# Shaping a nanobody against an Imm1 family immunity protein

The target is an Imm1 family immunity protein from Pseudonocardiaceae: MSISGSVPISGHEQGGQSLTLDTVADVDQLVALLSEPTTHTATLETSRAAIDAHVQDGRGYLLYSGDEVFGYSIGDETSPAVESEVGFPAGAGLPIEQFRKALVEFVATEGRLPTSVPWRDAADLPAQP

The starting nanobody, numbered sequentially, is: QVQLVESGGGSVQAGGSLRLSCAASGYTSSIKFMGWFRQAPGKEREGVAALRTSVGATYYADSVKGRFTVSLDNAKNTVYLQMNSLKPEDTALYYCAANDGSGFFDSGRLKWNYWGQGTQVTVSA

All structures and binding outcomes here are computer predictions, not measurements.

## The contacts around target Phe70 and Asp124

Consider Phe33 to Leu, Tyr59 to Arg and Asp106 to Leu in the binder. Predicted affinity falls sharply. Originally, Phe33 rests against target Leu63 and Phe70, while Tyr59 meets target Phe70 and hydrogen bonds to Asp121. The variant has no reliable pose, so no single substitution can be blamed, and the starting sequence remains the working design.

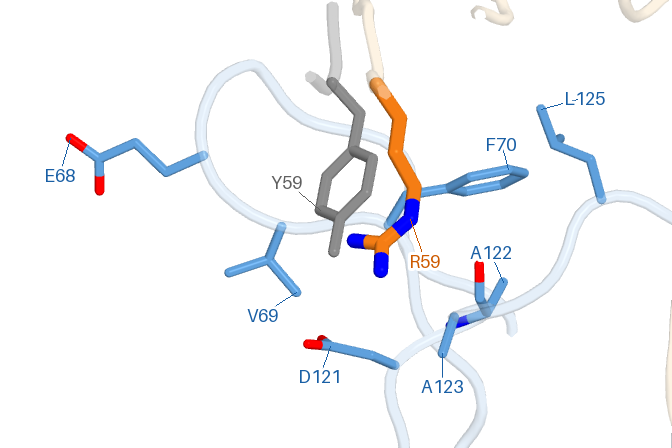
Tyr59 to Arg, with the old side chain gray, the new one orange and target residues including Glu68, Phe70 and Asp121 blue. Dashes in these pictures mark polar contacts in a single prediction; the text counts only contacts that most of the models share.

All told, the Phe105 to Arg variant is predicted to bind more strongly. The phenylalanine in CDR3 has no steady partner, whereas arginine forms a salt bridge with target Asp124, a likely source of the gain. Binder Asp62 also engages the target's tail, Pro126 through Gln128. Arg105 is carried forward.

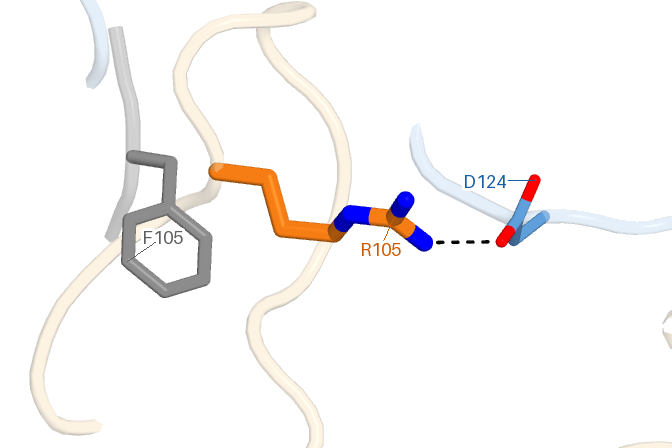
Phe105 to Arg beside target Asp124.

If the binder acquires Ala57 to Ser, Tyr59 to Asn and Gly101 to Arg, the modelled complex becomes far less stable. Ser57 adds contact with target Ser65, but Asn59 gives up target Glu68 and Leu125, and Arg101 lacks glycine's backbone hydrogen bond to target Gly87. The pose shifts, and the individual effects cannot be separated.

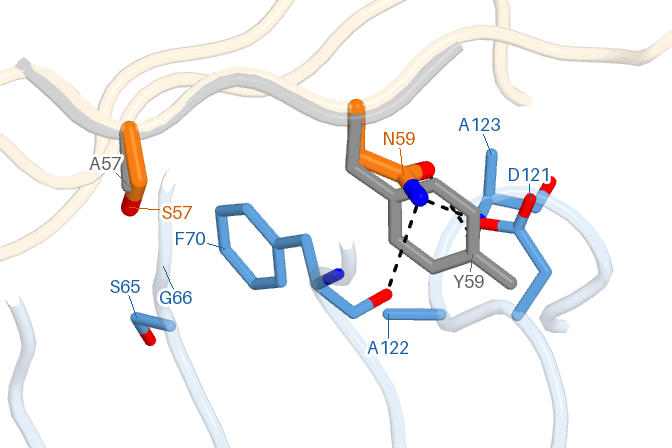
Tyr59 to Asn and Ala57 to Ser near target Ser65, Phe70 and Asp121, with the old binder overlaid on the new pose.

## The loops facing target Gly87 and Asp67

Take Gly103 to Glu. Relative to the working design, predicted affinity is lowered. Neither residue holds the target steadily, yet binder Val55 loses target Arg48, and binder Asp62 loses Pro126 and Ala127 in the target's tail. The effect seems indirect, perhaps through the shape of CDR3.

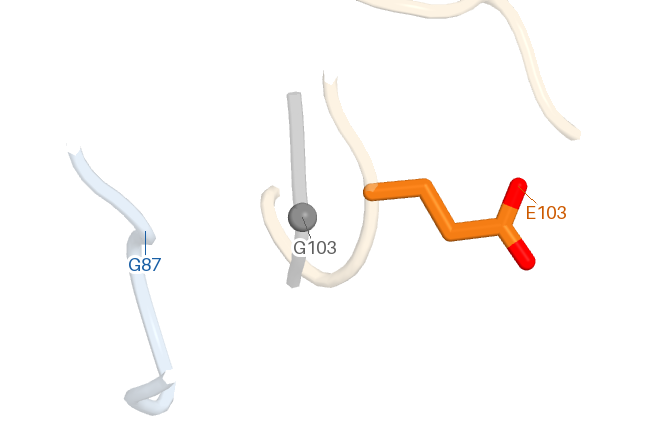
Gly103 to Glu near target Gly87.

The Leu51 to Phe design is expected to bind much more weakly. Both side chains only graze target Phe70. The larger ring may disturb CDR2, since binder Val55 loses target Ala50 and binder Tyr59 loses its hydrogen bond to target Asp121.

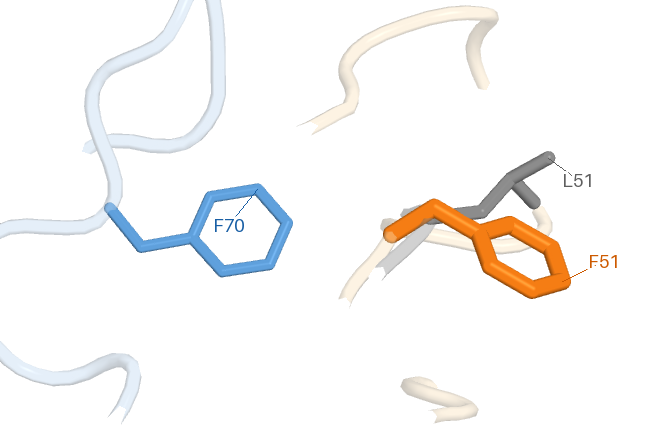
Leu51 to Phe near target Phe70.

With Thr58 to Leu, the complex is predicted to be much less stable. Threonine's backbone hydrogen bonds to target Asp67 and Glu68. Leucine instead lies against target Ser65 and Phe70 in a shifted pose, and that packing apparently cannot replace the polar pairing.

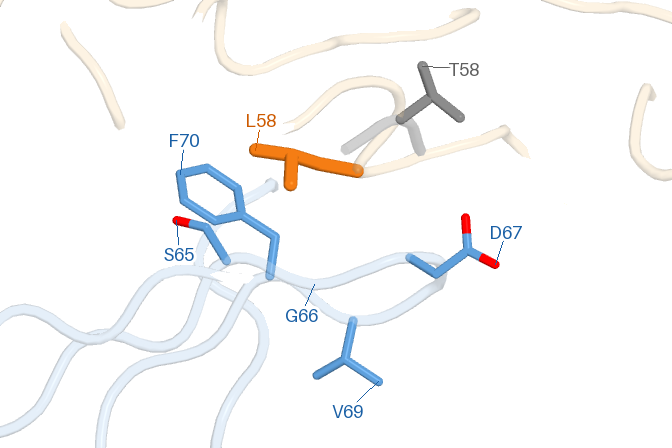
Thr58 to Leu among target Ser65, Asp67 and Phe70.

Consider Gly103 to Thr. Computed affinity drops steeply, and no dependable pose emerges. Gly103 has no steady contact to lose, so the results with glutamate and threonine suggest that the loop needs glycine's small size or backbone freedom.

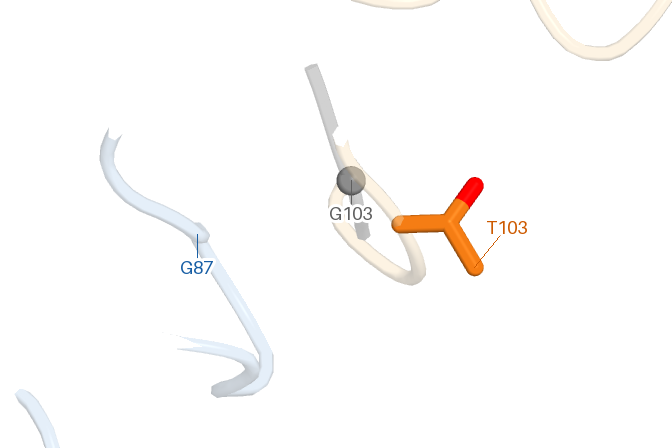
Gly103 to Thr near target Gly87.

Overall, the Phe104 to Leu variant binds far more weakly in the model. The ring spans target Ala81, Gly87, Phe88 and Pro89, while leucine retains only Gly87 and Phe88. In this design, the smaller side chain seems to cover too little of the patch.

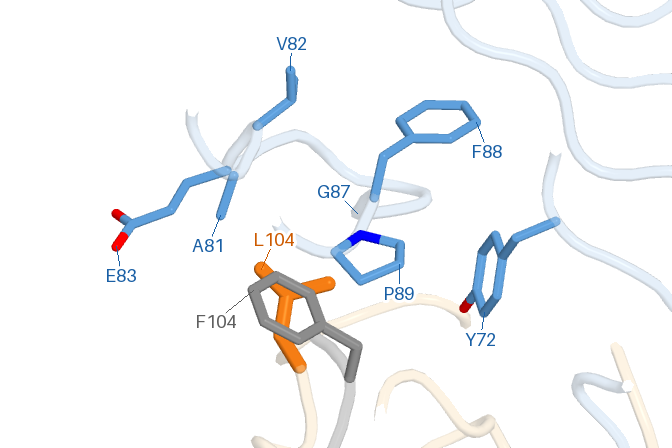
Phe104 to Leu beside target Ala81, Gly87, Phe88 and Pro89.

Assuming the binder acquires Thr58 to Arg, predicted stability of the complex falls greatly. Arginine might seem suited to an acidic loop, but it forms no salt bridge. The backbone bond to target Asp67 survives and the one to Glu68 disappears, as does binder Tyr59's bond to target Asp121.

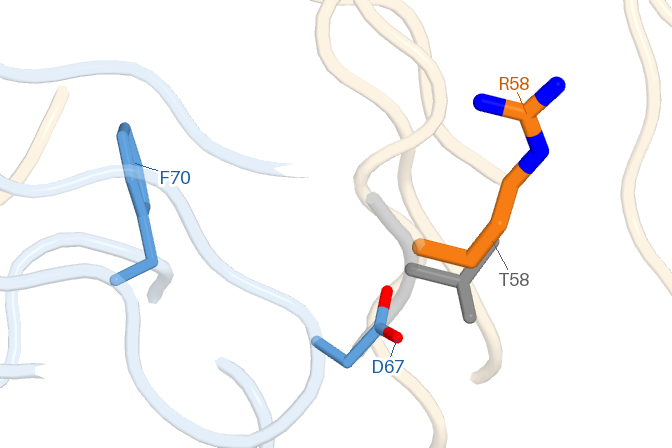
Thr58 to Arg near target Asp67 and Phe70.

## Target Arg120 and the acidic loop

Now take Ser107 to Asp. Predicted affinity is raised. Serine only brushes target Arg120, whereas Asp107 hydrogen bonds to it through the backbone. Opposite charges may help, although no salt bridge appears. The target's tail also changes partners, gaining binder Phe37 and Arg45 while its Pro126 releases binder Asp62. Asp107 joins Arg105 in the working design.

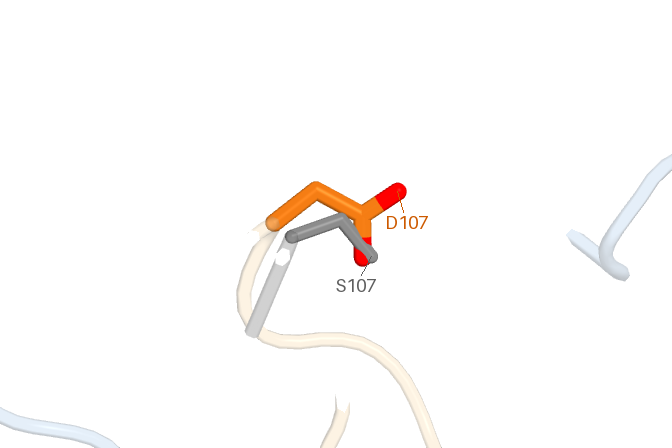
Ser107 to Asp in the binder.

All told, the Gly108 to Glu variant is predicted to bind much more weakly. Where glycine makes only glancing contacts, glutamate presses on target Pro89 and forms a salt bridge with Arg120. The target's tail rearranges again, leaving binder Phe37 and Arg45, but the contacts do not clearly explain so large a loss.

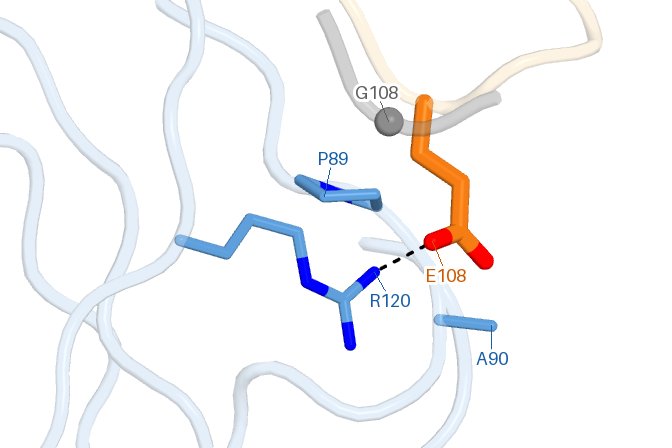
Gly108 to Glu beside target Pro89, Ala90 and Arg120.

If Thr58 to Arg is made with Asp107 present, the modelled complex is far less stable. Here threonine also donates or accepts a side-chain hydrogen bond with target Asp67. Arginine loses this and the backbone pairing with target Glu68, a pairing absent from every replacement tried at position 58.

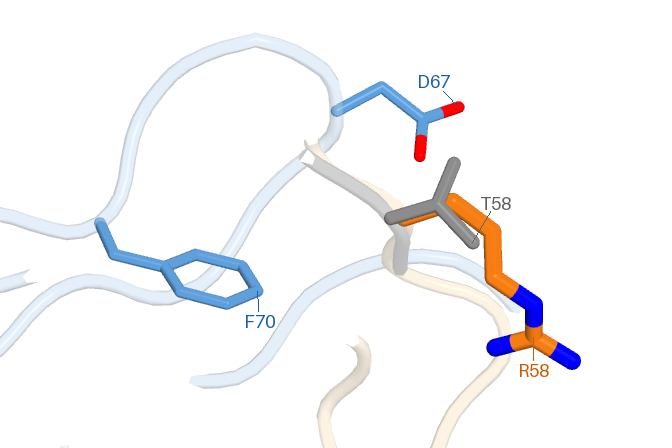
Thr58 to Arg with target Asp67 and Phe70.

## The target's strands and their neighboring loops

Consider Phe33 to Tyr, Tyr59 to Asn and Phe104 to Leu together. Predicted affinity rises, and all three are carried forward. Tyr33 keeps the ring contacts with target Leu63 and Phe70 and adds a hydrogen bond to Ser65, as its hydroxyl allows. Asn59 loses the bond to target Asp121 but touches Glu68, Phe70 and Leu125. Leu104 now reaches target Tyr72 and Pro89 as well as Gly87 and Phe88. Both Asn59 and Leu104 appear in much poorer designs above, so their value seems to depend on the surrounding sequence.

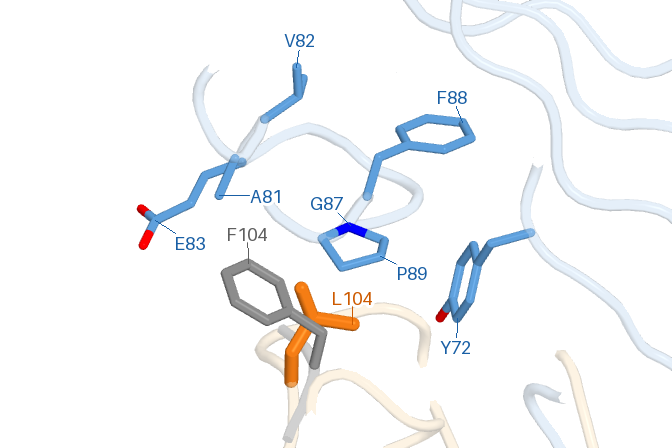
Phe104 to Leu among target Tyr72, Gly87, Phe88 and Pro89.

The design combining Ser54 to Trp, Val55 to Glu and Leu110 to Val is expected to bind far more weakly. In the working design, Ser54 hydrogen bonds to target Glu45, Val55 lies against that same residue, and Leu110 pairs backbones with target Ala122. Bulk and negative charge beside target Glu45 could be harmful, but there is no trustworthy pose to confirm this.

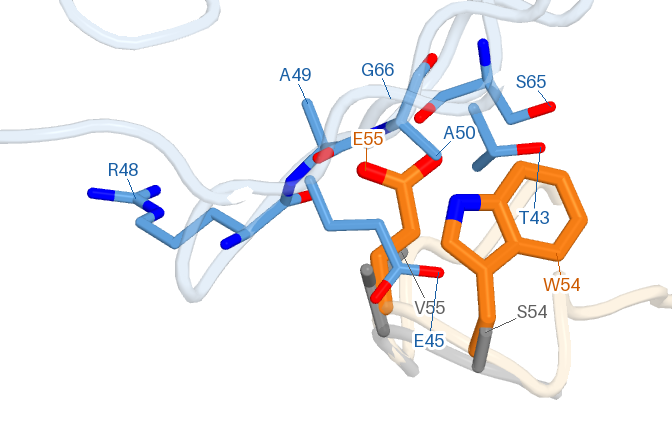
Val55 to Glu and Ser54 to Trp, overlaid on the earlier pose near target Glu45, Arg48 and Ala50.

With Val55 to Gln, the complex is predicted to be about as stable as before. Glutamine keeps target Glu45, Ala49 and Ala50, loses Arg48 and hydrogen bonds to the backbone of Thr46. Binder Thr58 meanwhile loses its bonds to target Asp67, so gains and losses may cancel. Val55 stays.

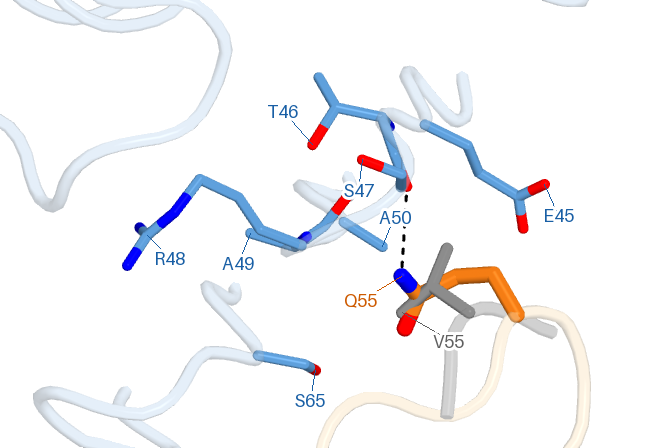
Val55 to Gln beside target Glu45, Thr46, Ala49 and Ala50.

Take Ala57 to Phe. Computed affinity is greatly lowered. Alanine's methyl group sits against target Gly66, probably with little room for a ring, though the variant yields no credible pose to inspect.

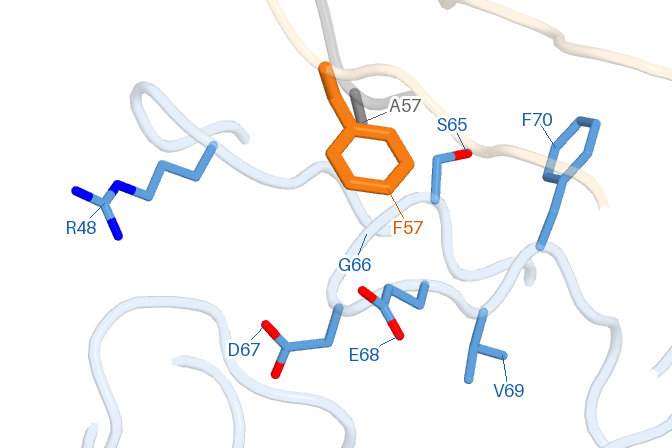
Ala57 to Phe near target Ser65, Gly66 and Asp67.

On balance, the variant with Tyr33 to Met, Ser54 to Gly and Asn59 to Ser is predicted to bind more weakly. Met33 keeps only target Phe70, Gly54 loses the bond to target Glu45, and Ser59 keeps only target Glu68. A salt bridge from binder Lys65 to target Glu68 apparently fails to compensate.

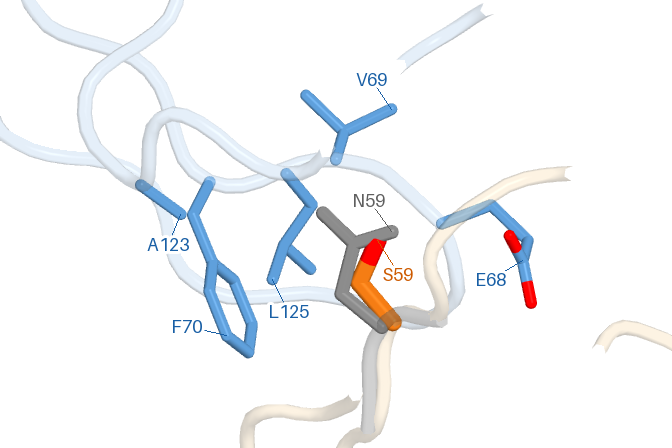
Asn59 to Ser near target Glu68, Phe70 and Leu125.

Assuming the binder acquires Leu104 to Phe, the modelled complex is about as stable as before. The ring trades target Tyr72 for Ala81 and Glu83 while keeping Gly87 through Pro89. Leu104 stays, but the tie suggests that the earlier triple substitution owes its gain to Tyr33, Asn59 or both.

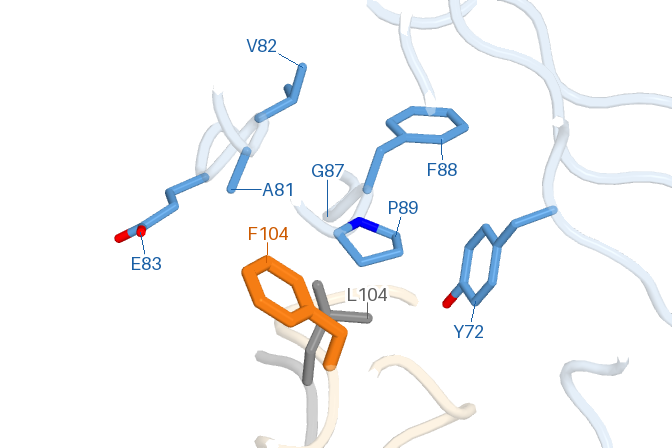
Leu104 to Phe among target Tyr72, Ala81, Glu83 and Phe88.

## The whole interface

The best design carries Tyr33, Asn59, Leu104, Arg105 and Asp107, and is predicted to bind far more strongly than the start: QVQLVESGGGSVQAGGSLRLSCAASGYTSSIKYMGWFRQAPGKEREGVAALRTSVGATNYADSVKGRFTVSLDNAKNTVYLQMNSLKPEDTALYYCAANDGSGLRDDGRLKWNYWGQGTQVTVSA

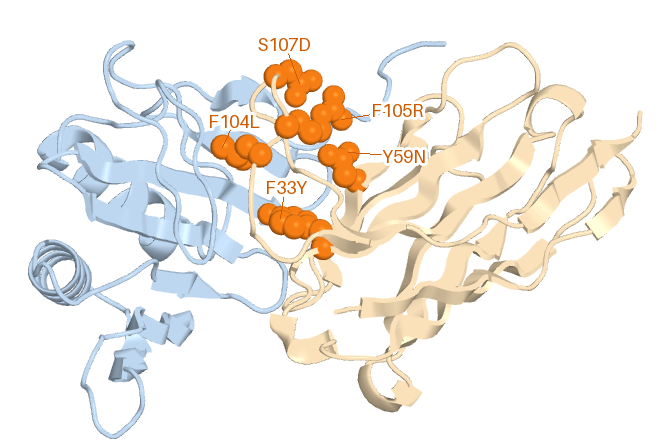
The final complex, with the target pale blue, the binder pale orange and side chains that differ from the start as orange spheres.

The predictions favor an aromatic residue at binder position 33 over target Leu63 and Phe70, with tyrosine also bonding to Ser65. In CDR2, the best design keeps Arg52 paired with target Asp52 and Ser54 with target Glu45. A small side chain at 57 and threonine at 58 suit the target's Gly66 to Glu68 turn, while binder position 55 accepts valine or glutamine.

In CDR3, they favor a hydrophobic residue at 104 that covers target Gly87 through Pro89, arginine at 105 for target Asp124, and aspartate at 107 near target Arg120. Binder Arg109 pairs with target Asp121 and Asp124, and binder Leu110 holds the backbone of target Ala122.

They disfavor aromatic bulk at binder positions 51 and 57, leucine or arginine at 58, and the tested replacements of Gly103 and Gly108, even one that adds a salt bridge.